# Side-chain replacements in a minibinder for Mediator subunit 11

The target is Mediator complex subunit 11 from Tubulinosematidae, or possibly one domain of it: MESRQNFLVKESCKNIEKIVDNIIEILNLLKHTDKSMEVAAAQVLCCKQKMIEIKKYIIAIFKNILELKYLYKYSSKSKEVNFNIEKEFARLLKKEFNYE

The starting design is a 94-residue minibinder: MEEEEEEEEEEEELEEEIEELEEAFEGIDRRFRILFFVSVPGRAGKAAREFRKAKKRLGGGNDDELDELMKKMARELRYELIEEFLNFVRRLFQ

Predicted starting complex, target first:
């Protein structure tokens, strides 16, 4: 029942959450920087892998934005199906600040 | 030594991928480029610097306080980035 536009926005927000998750994992590695040189080298490699994952999520968001622009520009029916950005925003705020 | 050479090669590949993404995105709203290639890295860097300051101030062994700070940073980053993204989406339809 969800419109394609709402789905694309929700998926992009989920990808942003995954980007934040990767940023936080990098910070968690910094919490344990008092370890041996072998652990420090592994941590650097892990940070680079997390940055690569972040870019993959950015690419996924980019593809969703291209489709959103196409739907808005070339489909009059899509303009009649109003995507409710405020409802999605409120839902995400409840998730981040009110867990149940 | 071998890991250092692999890391440098991966960094160069990552930088090239970033440049390719930025060039590919020129045909899209300049604000998307700023959000994901300026604001996201900038906010992540700020969080990292604030986390290091807190770790230095608290000393070792204060993992509970660092964990709470990390949770706070995660919530703030999610809210700020999602807010910026939703505002960007809103502008696509104006």
């Amino acid at each position: 029942m969800e419109s394609r536009q709402n789905f694309l926005v929700k998926e992009s927000c989920k990808n942003i959450e995954k980007i934040v998750d990767n940023i936080i994992e990098i910070l968690n590695l910094l919490k344990h920087t008092d370890k041996s040189m072998e652990v420090a080298a592994a941590q650097v490699l892990c940070c680079k892998q997390k940055m690569i994952e972040i870019k993959k999520y950015i690419i996924a968001i980019f593809k969703n934005i291209l489709e959103l622009k196409y739907l808005y520009k070339y489909s009059s029916k899509s303009k009649e199906v109003n995507f409710n950005i405020e409802k999605e925003f409120a839902r995400l705020l409840k998730k981040e600040f009110n867990y149940e | 030594m071998e890991e250092e050479e692999e890391e440098e090669e991966e960094e160069e590949e990552l930088e090239e991928e970033i440049e390719e993404l930025e060039e590919a995105f020129e045909g899209i709203d300049r604000r998307f480029r700023i959000l994901f290639f300026v604001s996201v890295p900038g906010r992540a860097g700020k969080a990292a610097r604030e986390f290091r300051k807190a770790k230095k101030r608290l000393g070792g062994g204060n993992d509970d306080e660092l964990d709470e700070l990390m949770k706070k940073m995660a919530r703030e980053l999610r809210y700020e980035l999602i807010e910026e993204f939703l505002n960007f989406v809103r502008r696509l339809f104006q």

The site is largely helical. The binder's first helix and following loop meet target Lys55, Ile59 and Phe62, its second runs from Ile65 across to Lys31, and its third follows the face bearing Cys13, Ile16, Val20 and Ile24.

All structures and outcomes here are computed, and binding has not been measured. Each candidate is built from and compared with the reference, the best design so far. Replacements always refer to the binder.

## 1. L21M + F85D

Binder Leu21, in helix 1, touches target Ile59, while Phe85, in helix 3, nestles among target Ser12, Cys13, Ile16, Ile61 and Ile65. The candidate ranks far lower and cannot be placed reliably. Burying a charge in that largely nonpolar pocket is probably costly, although L21M may contribute.

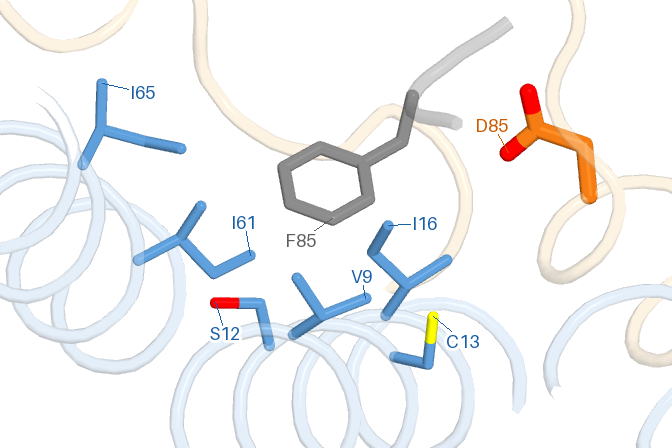
F85D is overlaid on the earlier pose near target Cys13, Ile16, Ile61 and Ile65, with the old side chain gray, the new orange and target residues blue. Each close-up shows one of several predicted models, with close polar atoms joined by dashes; the text follows the consensus of the predictions, so the two can differ.

## 2. E11F + I18L

In helix 1, Glu11 grazes target Lys48 and Ile18 has no lasting contact. The predicted effect is positive, and this candidate becomes the reference. Phe11 rests on target Ile26 and Leu27, whereas Leu18 only brushes Ile54, Lys55 and Ile58. Covering nonpolar surface with a ring plausibly helps, but neither replacement is tested alone.

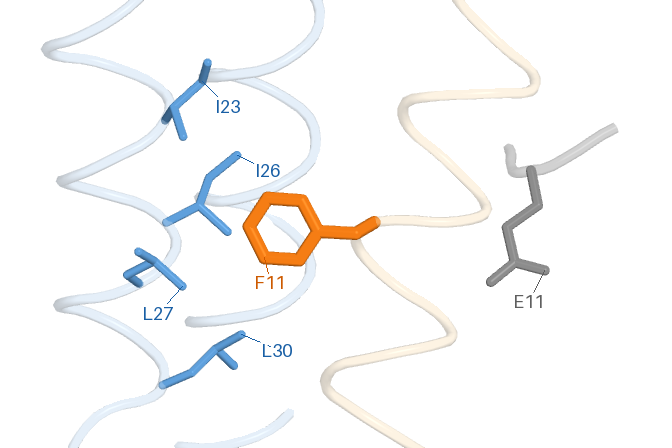
E11F is shown near target Ile23, Ile26, Leu27 and Leu30.

## 3. R33Q + K71E

Neither Arg33 in helix 2 nor Lys71 in helix 3 steadily touches the target. The candidate ranks lower. The new side chains also stay clear, so their contacts offer no explanation, though binder Phe11 loses target Leu27.

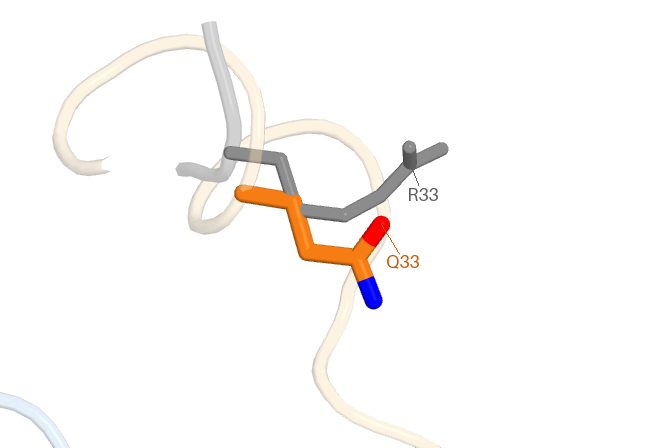
R33Q is shown with no target residue nearby.

## 4. L86F + F93K

In helix 3, Leu86 meets target Cys13 and Phe89, and Phe93 lies against target Leu68 and Tyr72. The predicted effect is negative. Phe86 reaches further, adding target Val9, Ile85, Glu88 and Leu92, while Lys93 moves to target Ser78 and Asn82. Losing the aromatic contact at 93 may outweigh these additions, or Phe86 may be too bulky.

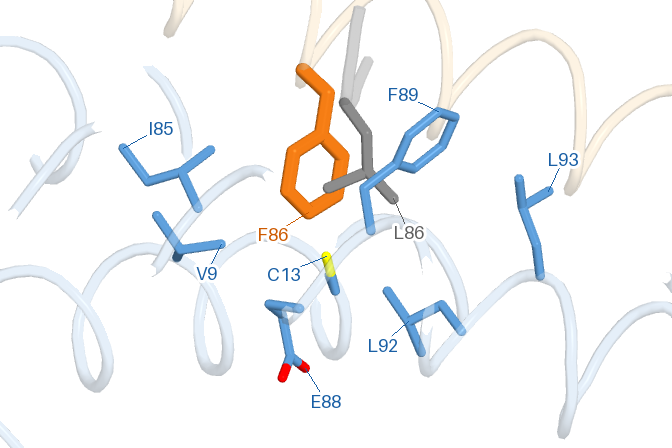
L86F is shown among target Val9, Cys13, Ile85 and Phe89.

## 5. Y79V + F85T

Tyr79, in helix 3, has no steady partner in this reference, and Phe85 fills the pocket around target Ile16. This pair ranks far lower, and the binder shifts. Val79 skims target Leu93, and Thr85 trades the pocket for target Phe89. Like aspartate, threonine seems too small and polar to stand in for the ring.

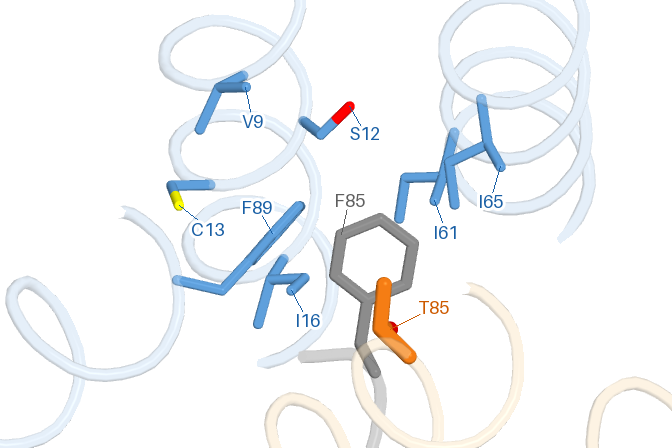
F85T is shown with target Cys13, Ile16, Ile61, Ile65 and Phe89.

## 6. E3V + D67N

Glu3, in helix 1, touches target Thr33, and Asp67, in helix 3, forms a salt bridge with target Lys31. The candidate ranks higher and is the new reference. Val3 keeps the Thr33 contact, and Asn67 hydrogen-bonds to Lys31. A neutral partner apparently suffices for this lysine, though the source of the gain is unclear.

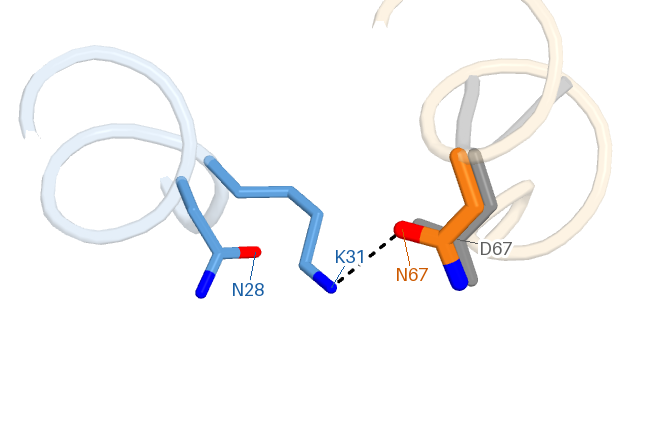
D67N is shown beside target Asn28 and Lys31.

## 7. D29V + I82K

Loop residue Asp29 grazes target Lys69, while Ile82, in helix 3, sits against target Cys13, Ile16 and Glu17. The predicted effect is strongly negative, with no dependable pose. Lysine may suit this partly nonpolar site poorly, but D29V could share responsibility.

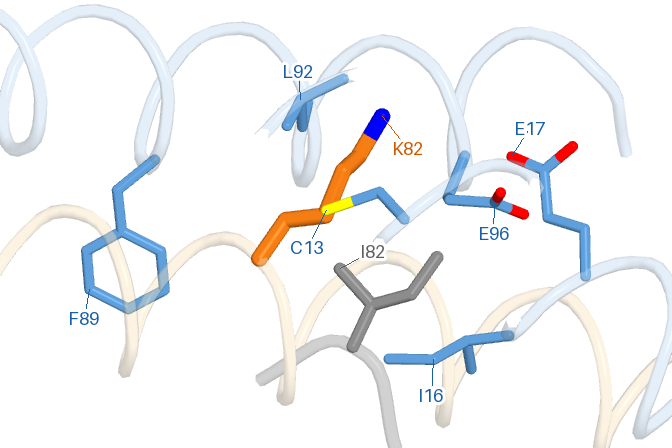
I82K is overlaid on the earlier pose near target Cys13, Ile16 and Glu17.

## 8. A24K + R33Q

Ala24, in helix 1, and Arg33 both lack steady target contacts. The candidate ranks far lower. Neither new residue engages the target, yet helix 1 rearranges its contacts, losing target Leu30, Thr33 and Lys35. An indirect effect on the binder's shape is possible.

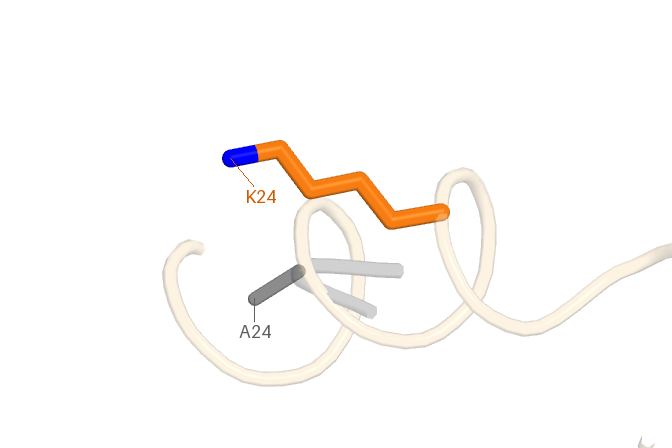
A24K is shown with no target residue nearby.

## 9. D29V + L86F

Asp29 lies at the edge of target Lys69, and Leu86 contacts target Cys13 and Phe89. Together the replacements have a strongly negative predicted effect. Val29 finds no partner, while Phe86 again spreads over more surface and binder Phe11 loses target Ile26. Extra contact in one place does not ensure a better overall fit.

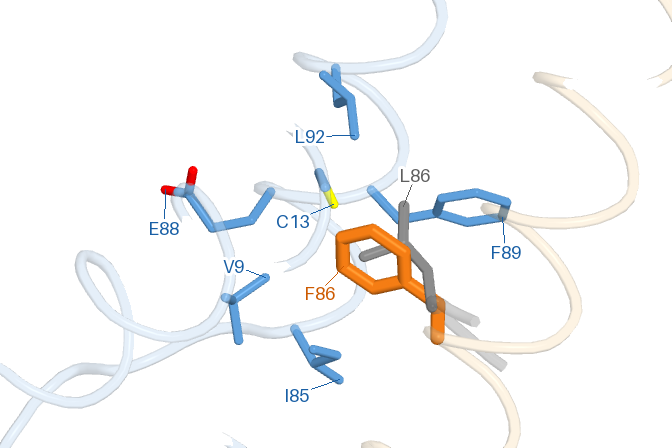
L86F is shown near target Val9, Cys13, Phe89 and Leu92.

## 10. L21I + F25Q

Leu21 covers target Lys55, Ile58 and Ile59, and Phe25, in the following loop, covers target Ile59 and Phe62. The result ranks lower, with a displaced pose. Ile21 moves to target Phe62, and Gln25 to target Phe62 and Leu66. The original nonpolar pair probably fits this patch better.

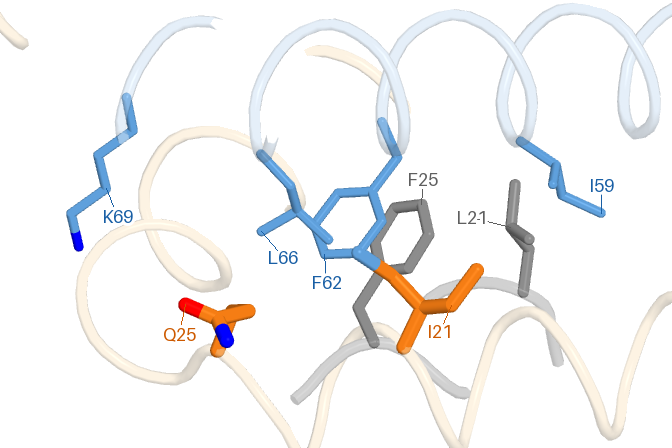
L21I + F25Q is shown with target Ile59, Phe62 and Leu66.

## 11. E10M + R33Q

Glu10, in helix 1, touches target Leu30 and Cys47, while Arg33 has no partner. The predicted effect is about neutral, and the reference stays. Met10 adds target Ile26, Val44 and Met51; Gln33 adds nothing. Either both replacements are tolerated, or a gain from methionine offsets a cost from glutamine.

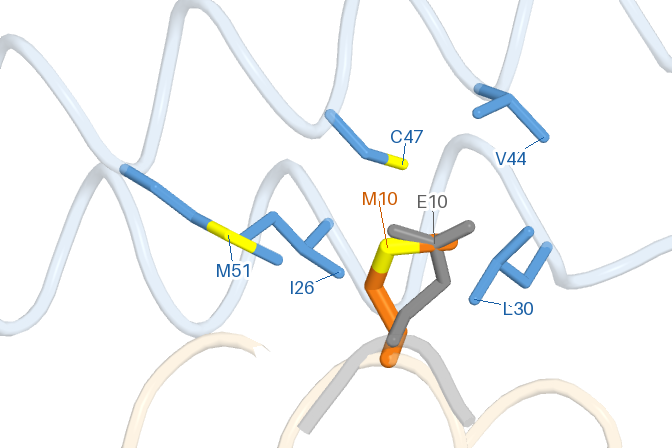
E10M is shown among target Ile26, Leu30, Val44, Cys47 and Met51.

## 12. E17R + L92Q

Binder Glu17, in helix 1, forms a salt bridge with target Lys55, and binder Leu92, in helix 3, leans on target Ile65 and Lys69. The candidate ranks far lower. Both new residues lose contact. Arginine likely repels the lysine, and glutamine is a poor match for isoleucine.

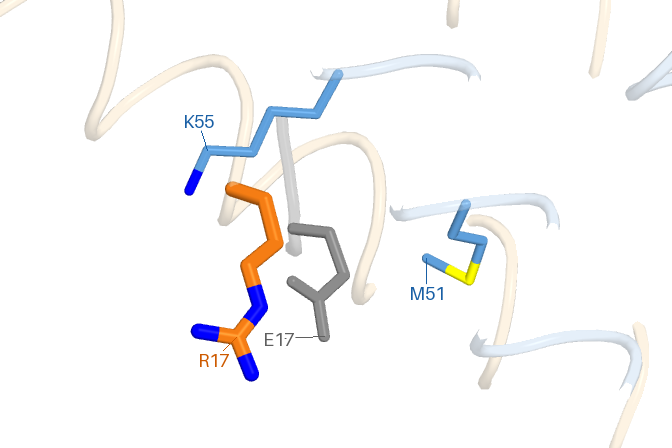
E17R is shown near target Met51 and Lys55.

## 13. L21I + M70I

Leu21 spans target Lys55, Ile58 and Ile59, while Met70, in helix 3, spans target Ile24, Leu27 and Asn28. The predicted effect is negative. Ile21 keeps only target Lys55, and Ile70 only target Asn28. Both remain hydrophobic, which suggests that reach and branching matter too.

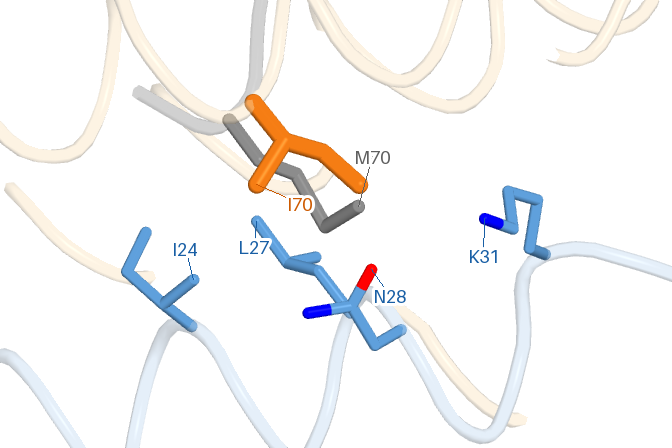
M70I is shown with target Ile24, Leu27, Asn28 and Lys31.

## 14. F25Q + I82K

Phe25 rests on target Ile59 and Phe62, and Ile82 on target Cys13, Ile16 and Glu17. This combination ranks far lower. Gln25 makes only glancing contact, while Lys82 keeps the old partners, adds target Leu92 and forms a salt bridge with target Glu17. The bridge seemingly cannot repay the loss of hydrophobic side chains.

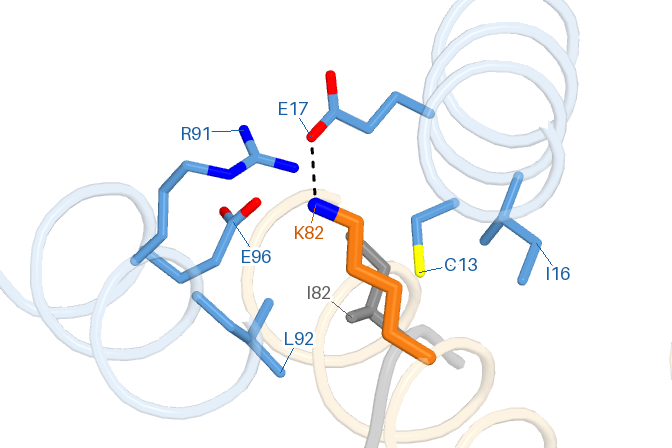
I82K is shown with target Cys13, Ile16, Glu17 and Leu92.

## 15. F25Y + I82K

The same residues change: Phe25 on target Ile59 and Phe62, and Ile82 beside target Ile16. The candidate ranks lower. Tyr25 has no steady contact, and Lys82 again pairs with target Glu17. The penalty is smaller than with F25Q + I82K, so tyrosine appears less damaging than glutamine here, for reasons its contacts do not reveal.

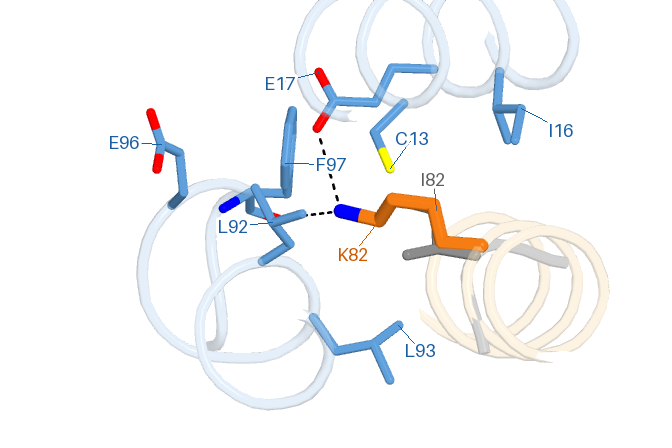
I82K is shown near target Cys13, Ile16 and Glu17.

## 16. E6H + L77V

Glu6, in helix 1, touches target Leu30 and forms a salt bridge with target Lys35; Leu77, in helix 3, meets target Val20. The predicted effect is strongly negative, and the pose is too uncertain to read. Histidine lacks the negative charge and valine has less reach; either could matter.

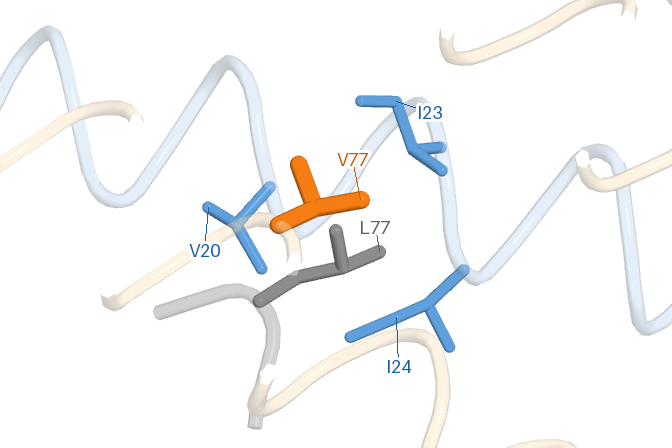
L77V is shown near target Val20, Ile23 and Ile24.

## 17. E17S + L66P

Binder Glu17 pairs with target Lys55, and binder Leu66, in helix 3, touches target Lys31. The candidate ranks far lower and adopts a shifted pose. Ser17 retains a hydrogen bond to that lysine, while Pro66 loses contact. Proline may distort the helix, compounding the lost salt bridge.

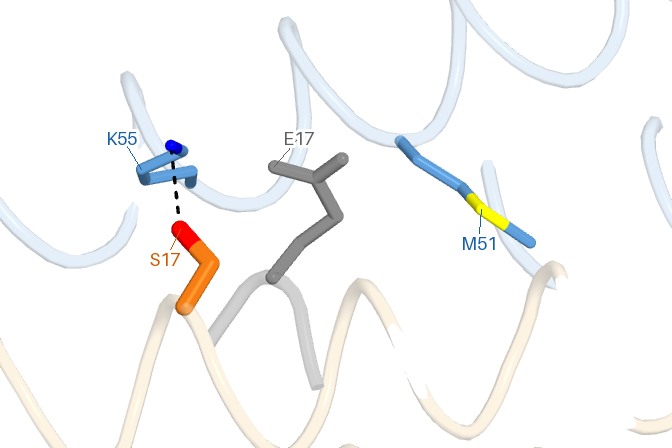
E17S is shown near target Met51 and Lys55.

## 18. K55V + Q94T

Binder Lys55, in helix 2, hydrogen-bonds to the backbone of target Leu30 and lies against target Lys31; terminal Gln94 has no steady contact. The predicted effect is strongly negative. Val55 merely brushes target Leu30, Lys31 and Thr33, and Thr94 remains free. Valine's inability to supply the hydrogen bond is a likely cause.

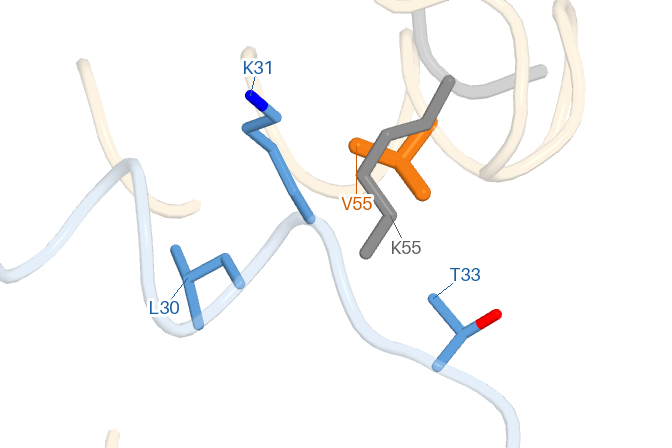
K55V is shown with target Leu30, Lys31 and Thr33.

## The final design

The best design is candidate 6, carrying E3V + E11F + I18L + D67N: MEVEEEEEEEFEELEEELEELEEAFEGIDRRFRILFFVSVPGRAGKAAREFRKAKKRLGGGNDDELNELMKKMARELRYELIEEFLNFVRRLFQ

It ranks far higher than the starting design, and its interface is predicted with confidence.

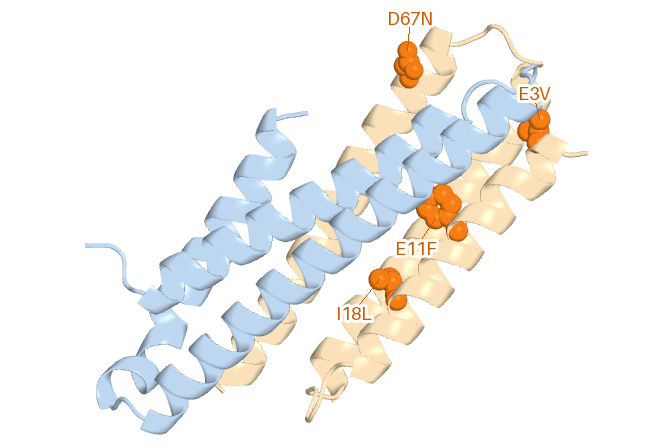
The final complex shows the target in pale blue, the binder in pale orange and the replaced side chains as orange spheres.

## What the target wants

Because replacements come in pairs, preferences at single positions are inferences. The predictions favor well-fitted hydrophobic side chains on the binder: phenylalanine at 85 in the pocket around target Ile16, at 11 on target Ile26 and Leu27, at 25 on target Phe62 and at 93 against target Tyr72. Leucine at 21, 77, 86 and 92, methionine at 70 and isoleucine at 82 complete the surface, along with Phe32 and Phe36, which are never varied.

Around it, the predictions favor binder Glu6 and Glu17 opposite target Lys35 and Lys55, a long hydrogen-bond donor at binder position 55, and Val3 together with Asn67. They disfavor polar or charged residues in the hydrophobic positions, shorter-reaching or bulkier substitutes there, a positive charge facing target Lys55, and proline in helix 3.